The binder covered a patch of a MerR family transcriptional regulator from Desulfovibrionales where a loop near the N-terminus lay beside helices. Strands of the 93-residue minibinder rested on hydrophobic side chains there and formed salt bridges with charged residues nearby. All structures and binding effects were predicted by computation, and none was measured.

Target sequence: MQIREHGLPAPSVRIGTREFLELTGLTEAALAELVRMNWIVPARTAQRECLFMAADVPRVRRYVRLCMDFELHAVAGSIIVDLLERIDMLERQVRSLSGR

Starting binder: SLTPAEEFKKFLEENYGKVEVDEDGDMKAVKEDKETGTKIYIFASEKNGRFDVEVYLRQIKTGKVADAEFNVKPSDVEKEIEKAVEKQMKKVQ

Predicted structure:
Amino acid sequence: MQIREHGLPAPSVRIGTREFLELTGLTEAALAELVRMNWIVPARTAQRECLFMAADVPRVRRYVRLCMDFELHAVAGSIIVDLLERIDMLERQVRSLSGR
Amino acid sequence: SLTPAEEFKKFLEENYGKVEVDEDGDMKAVKEDKETGTKIYIFASEKNGRFDVEVYLRQIKTGKVADAEFNVKPSDVEKEIEKAVEKQMKKVQ
């Protein structure tokens, strides 16, 4: 079971590889690289098909935009997106503490 | 009489094209709307008597994408999808 930030339920919607590629703008090779890096971790069906979390779509689109705009390699782009997500999380925590 | 999932599947078939249902009961409908030049993706699962829905719109020419997600009772799902599609359509034009 994946632990969710602040106890909020994770989105349960899963999407197939074809739709994921279309919605993110990734090539198959780029997706394979992100999976190999364990930056995107798909679920497997009983038929061994890959299913991706819907929440990963905006995350990957941000990654693609950053890599394109700043000419980043995959590892650098993934680190920056992870850092931005951490900043977003910390900002929410600060608001929660100050809104007591 | 139809179950809420069967009614929802019928709604999707009537408005969003062929519905694919997987072994877990998760539904997918994909429609190309030629009038607006967009592709509309509806993903849904039923859990605990409610529908968890993700709606994506992609502008075919520009590649812009907008999305909405919600969790609603079966009685609200058709209205919420229609609202989401209308709202997200404005974002991708």

At the start, binder residues Y41, F43, Y56 and V65 covered target V13, I15, L23 and V57. Below, target residues are always marked as such, and all others belong to the binder. Each round edited the parent sequence, meaning the best design up to that point.

## Round 1: K28E

K28E reversed the charge of a strand 2 lysine that formed a salt bridge with target E19. The edit weakened predicted affinity and was dropped. The variant could not be placed reliably on the target, probably because attraction had become repulsion between carboxylates.

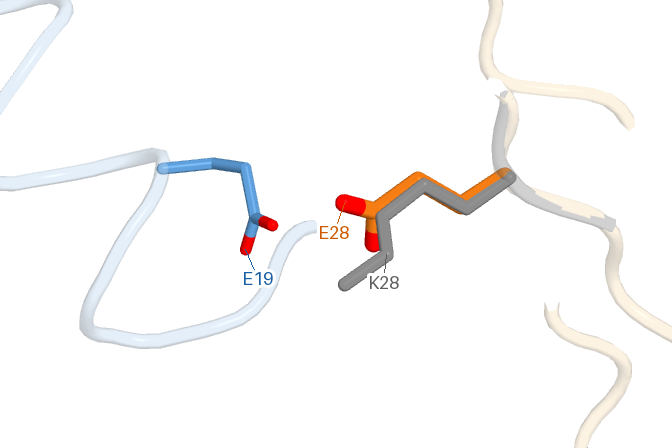
K28E overlaid on the parent complex near target E19, with the old side chain gray, the new one orange and target residues blue. Here and below, any dashes link polar atoms that lie close in one sampled model; some don't hold up in repeat predictions, and the text doesn't count them.

## Round 2: D52T, V65H

D52T changed a hydrogen-bond partner of target S12, and V65H replaced a valine resting on target L23 and R61. With these edits, binding was expected to be poorer, and the parent sequence stood. No dependable complex emerged. Threonine may have missed the hydrogen bond, or histidine may have fitted badly.

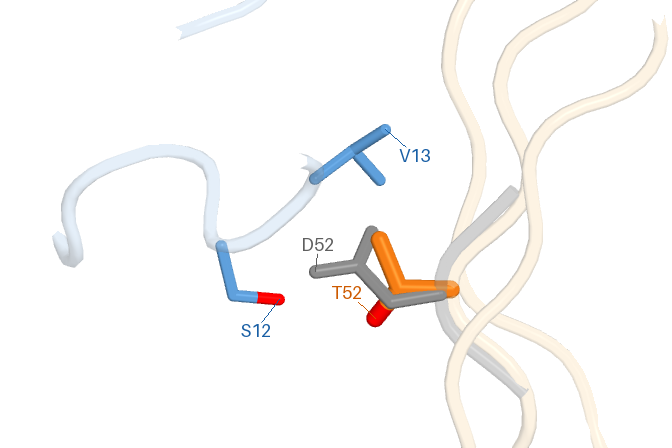
D52T overlaid on the parent complex near target S12 and V13.

## Round 3: D26N, S45I, N71S

D26N neutralized an aspartate paired with target R14, S45I enlarged a serine that grazed target S12, and N71S changed a residue without lasting contact. The predicted effect on binding was positive, and all three edits entered the parent sequence.

N26 hydrogen-bonded to the backbone of target S12 and lay against target S12 and V13, while I45 met target P11. The binder shifted, bringing F43 onto target P11 and A54 and breaking the salt bridge from D24 to target R14. A closer fit to the loop may have outweighed the lost charge pairs, but no edit was tested alone.

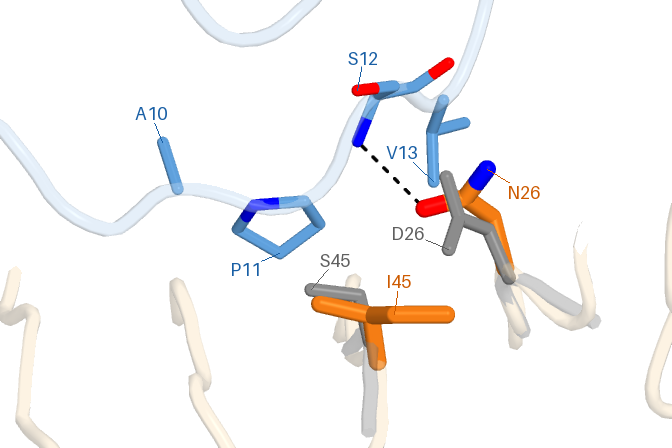
D26N and S45I beside target A10 to V13, with the old binder overlaid on the new complex.

## Round 4: M27Y, Y41N, Y56F

M27 only brushed target V13, Y41 hydrogen-bonded to target E22 and touched target L23, and Y56 covered target L23 and V57. The M27Y, Y41N and Y56F variant's modelled grip was far looser, and it was set aside. Its placement was uncertain, though shortening Y41 plausibly removed both polar and hydrophobic contact.

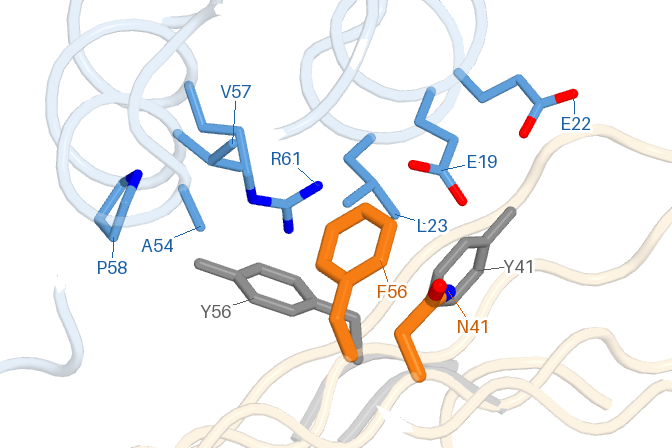
Y56F and Y41N overlaid on the parent complex near target E22, L23 and V57.

## Round 5: A44L

A44L enlarged a strand 3 alanine in marginal contact with target P11. Affinity was predicted to decrease, and alanine was kept. Leucine merely grazed target V13, and the binder moved, so that I45 gained target S12 while N26 lost its hold on the loop. The added bulk may have displaced better contacts.

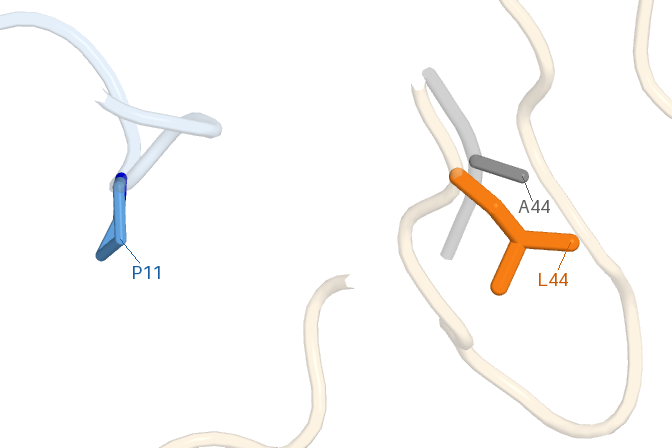
A44L near target P11.

## Round 6: N26Y, V30L, I45V

N26 held target S12 and V13, V30 skimmed target E19, and I45 rested on target P11. Together, N26Y, V30L and I45V greatly weakened predicted affinity and were discarded. No reliable arrangement was found. One possible cause was that tyrosine could not reproduce asparagine's hydrogen bond to the target backbone.

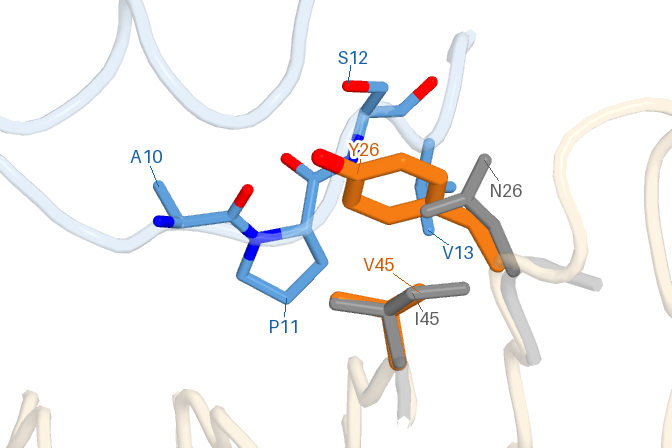
N26Y and I45V overlaid on the parent complex beside target A10 to V13.

## Round 7: V65K

V65K replaced a strand 5 valine that lay against target R61 and shared a backbone hydrogen bond with it. With lysine there, binding was expected to be much poorer, so valine stayed. The complex was poorly defined. Lysine probably repelled the arginine, and it also lacks the branching that suits valine to a strand.

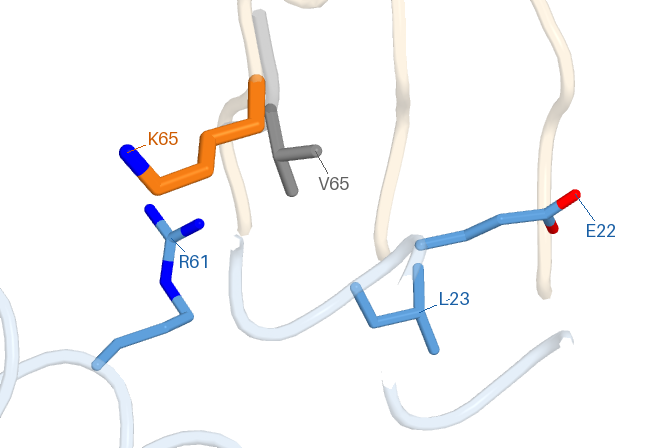
V65K overlaid on the parent complex near target E22, L23 and R61.

## Round 8: Y41F, F43I, I45R

These edits all fell on strand 3. Y41 engaged target E22 and L23, F43 spanned target P11, V13, I15, L23 and A54, and I45 touched target P11. The computed effect on binding was strongly negative, and none was retained. The binder had no clear placement. Losing the central ring, removing the tyrosine hydroxyl or putting a charge against proline could each have contributed.

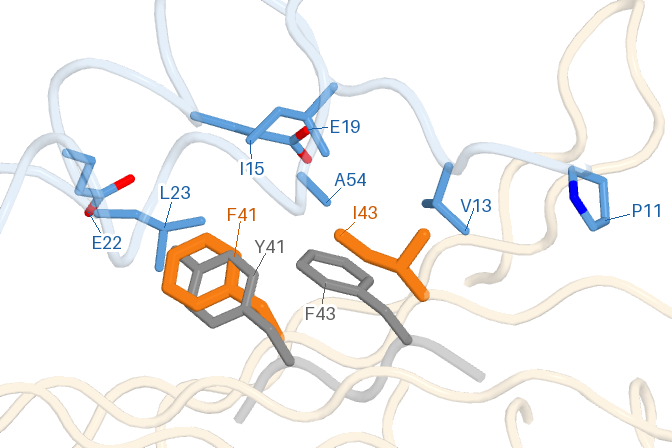
F43I and Y41F among target P11, V13, I15, E22, L23 and A54.

## Round 9: M27I, F43L, Y56V

M27I altered a fringe contact with target V13, F43L removed the ring between the target's loop and helices, and Y56V shortened the residue over target L23 and V57. The variant's predicted grip was much looser, leaving the parent sequence unchanged. No trustworthy complex resulted, perhaps because the smaller side chains left the hydrophobic patch underfilled.

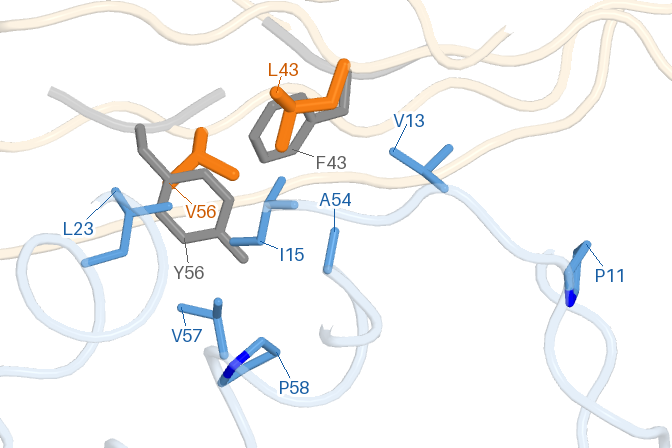
F43L and Y56V among target V13, I15, L23, A54 and V57.

## Round 10: N26S

N26S shortened the asparagine that touched target V13 and bonded to the backbone of target S12. Affinity was expected to fall, and the edit was dropped. Serine made no lasting contact. The binder shifted, with E54 and Y56 gaining target A54 while F43 lost target P11 and A54. This single edit suggested that asparagine's reach helped seat the binder on the loop.

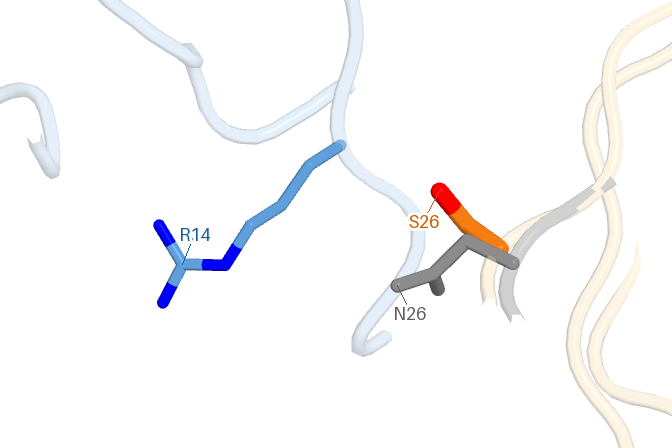
N26S near target R14, with the old binder overlaid on the new complex.

## Round 11: E69M

E69M replaced a strand 5 glutamate that had no persistent contact with the target. The edit improved predicted affinity and joined the parent sequence. Methionine settled against target P58, where a flexible, nonpolar chain probably suited the proline ring better than a carboxylate did.

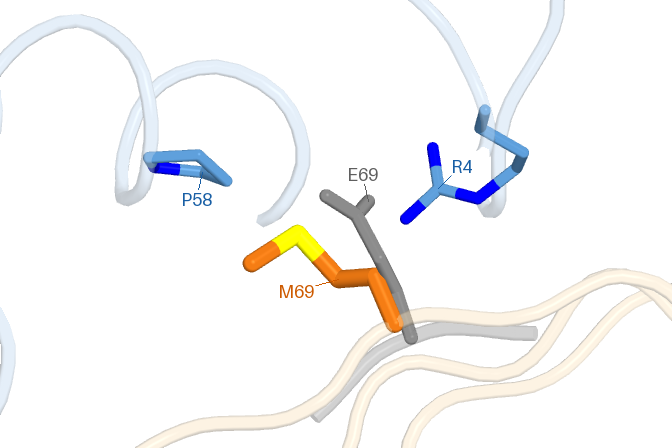
E69M near target R4 and P58.

## Round 12: V65D, F70H

V65D changed the valine against target R61, and F70H changed a residue that did not steadily touch the target. With both made, binding was predicted to be far poorer, and neither was kept. The binder adopted a different position in which neither new residue engaged the target. Aspartate thus formed no stable salt bridge with target R61, and either edit may have disturbed strand 5.

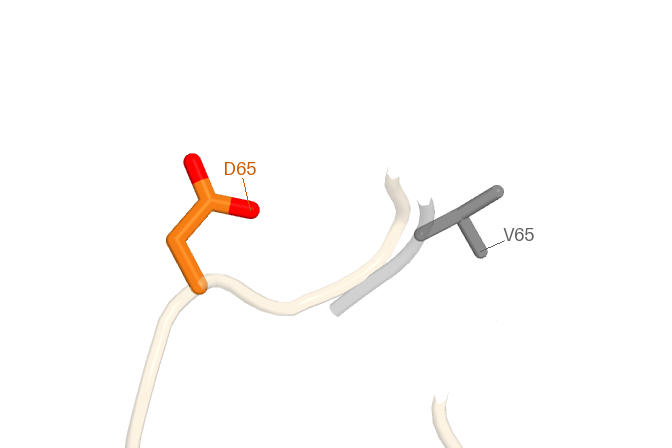
V65D, with the old binder overlaid on the new complex.

## Round 13: E54L, R58F

E54L and R58F made two charged strand 4 residues hydrophobic; they had touched target P11 and E22, respectively. The modelled effect on binding was sharply negative, and the pair was rejected. The binding geometry was unresolved. Removing a positive charge beside target E22 was a plausible cost, although it could not be separated from E54L.

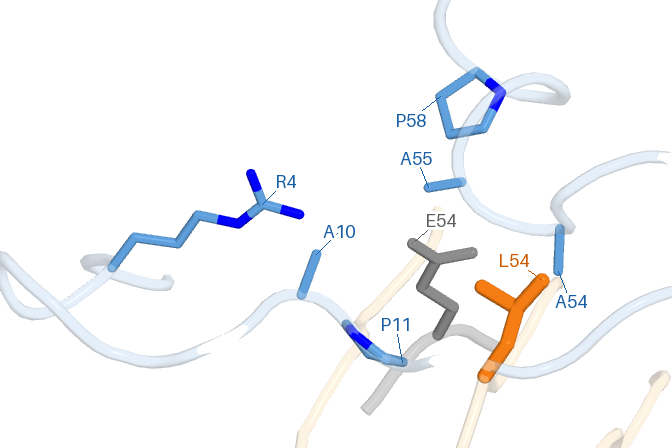
E54L near target A10, P11, A54, A55 and P58.

## Round 14: K28Y, D52F, D67W

K28 touched target V13 and paired with target E19, D52 lay loosely by target R4 and P9 to P11, and D67 paired with target R61. With K28Y, D52F and D67W, the computed grip was far looser, and the parent sequence stood. The variant found no convincing position, possibly because aromatic bulk could not replace the salt bridges.

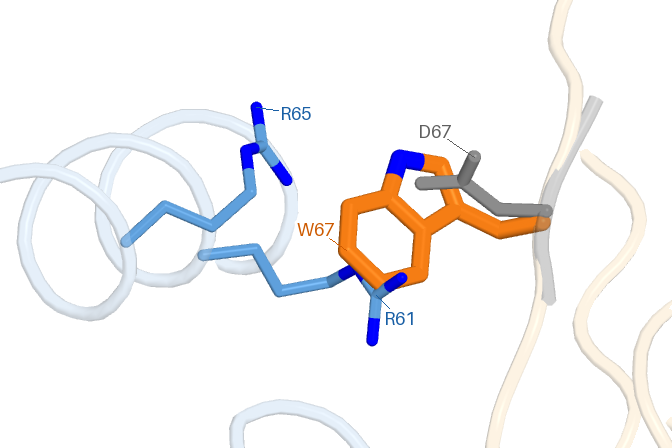
D67W overlaid on the parent complex near target R61 and R65.

## Round 15: D22K, M27F, V53D

D22K and M27F changed residues that just reached target S12 and V13, respectively, while V53D changed one without regular target contact. Affinity was predicted to drop steeply, and the edits were discarded. No reliable complex was obtained, and the old contacts did not explain the loss. Aspartate within strand 4 may have destabilized the binder's own fold.

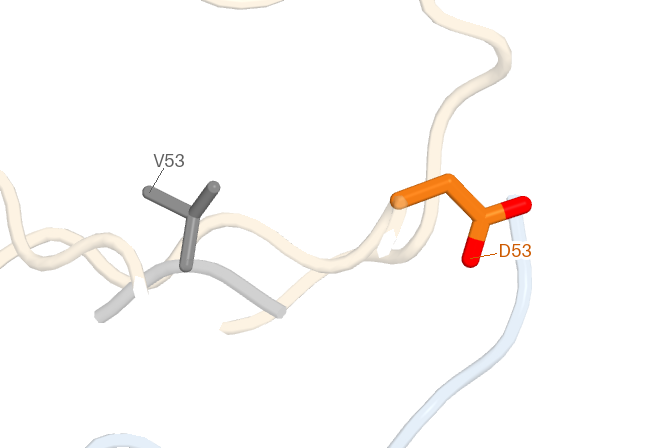
V53D overlaid on the parent complex.

## Round 16: E54Y, S71I

E54 rested on target P11, whereas S71 had no settled partner on the target. E54Y with S71I weakened predicted affinity and was not carried forward.

Y54 hydrogen-bonded to the backbone of target P11 and covered target P11, V13, A54 and A55, and I71 also reached target P11. However, the binder shifted, and N26 traded target S12 and V13 for the backbone of target R14. The new contacts apparently did not repay that rearrangement.

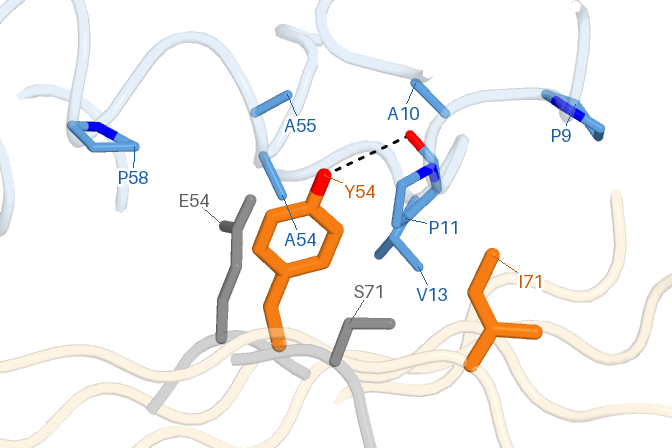
E54Y and S71I near target P11, V13, A54 and A55.

## Round 17: I45S, Y56I

I45S returned the residue on target P11 to serine, and Y56I replaced the tyrosine over target L23 and V57. With these edits, binding was expected to be far better, and the variant became the parent sequence.

S45 still touched target P11 and added a hydrogen bond to the backbone of target S12, a bond that N26 lost. I56 kept target L23 and V57 covered. K47 gained hydrogen bonds to target S12 and the backbone of target A10, and E54 reached target A54, while N26 and K28 left target V13. The smaller side chains may have let the sheet sit closer, but neither edit could be credited alone. The result also cautioned against attributing the gain in round 3 to S45I.

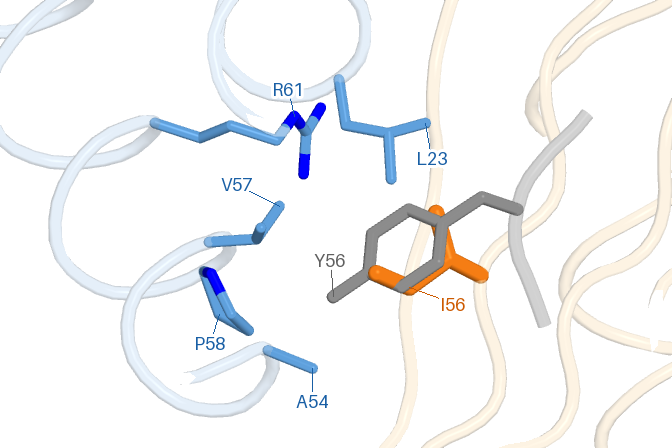
Y56I near target L23, A54, V57, P58 and R61.

## Round 18: K47E, R58F, M69E

K47 bonded to target A10 and S12, R58 paired with target E22 and touched target L23, and M69 now lay on target A10, P11 and A55. The predicted effect of K47E, R58F and M69E was strongly negative, and the parent sequence was retained. The variant could not be positioned with confidence. Each edit probably removed a useful interaction, and M69E undid the favorable edit of round 11.

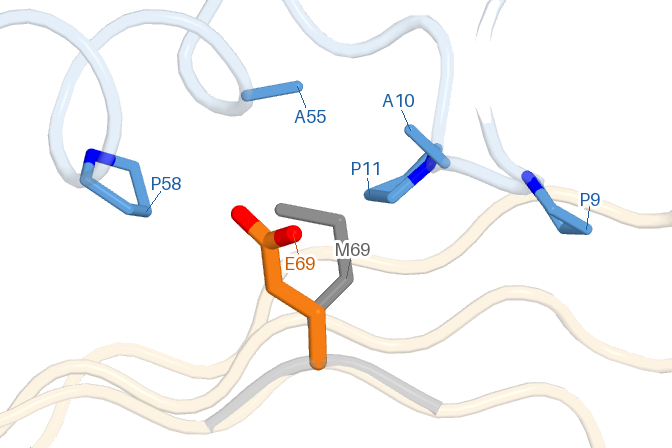
M69E overlaid on the parent complex near target A10, P11, A55 and P58.

## The resulting design

The best design came from round 17 and was predicted to bind far better than the start, with a confidently modelled interface. Its net edits were D26N, Y56I, E69M and N71S.

Final binder: SLTPAEEFKKFLEENYGKVEVDEDGNMKAVKEDKETGTKIYIFASEKNGRFDVEVILRQIKTGKVADAMFSVKPSDVEKEIEKAVEKQMKKVQ

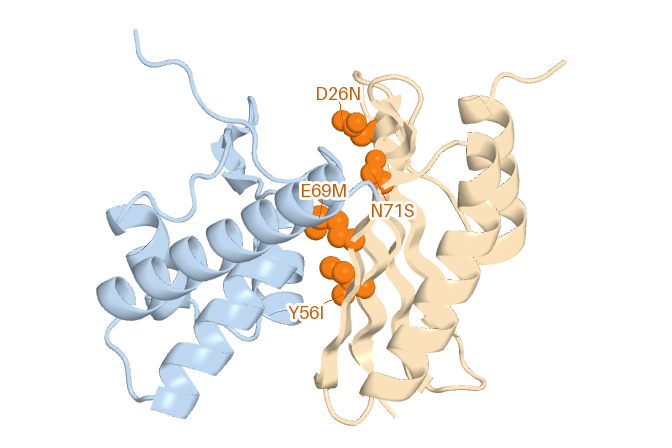
The final complex, with the target pale blue, the binder pale orange and side chains that differ from the start as orange spheres.

The predictions favored a hydrophobic center, with the F43 ring against target P11, V13, I15 and A54, Y41 on target L23, and I56 on target L23 and V57. Methionine at position 69 extended the nonpolar contact and was the only edit to improve predicted binding when made alone. Along the target's loop, the favored side chains were polar: asparagine at 26, and serine at 45 and lysine at 47 to hydrogen-bond with the backbone. Around the center, complementary charges paired K28 with target E19, R58 with target E22 and D67 with target R61, beside an uncharged valine at 65.

The clearest things to avoid were a negative charge at 28, lysine at 65, leucine's bulk at 44 and shortening N26 to serine. Combined edits argued less directly against shrinking F43, replacing salt bridges with aromatic rings and putting aspartate at 53 or 65. Extra contacts alone were not enough: the predictions favored side chains that covered the hydrophobic patch while preserving hydrogen bonds to the loop and the surrounding charge pairs.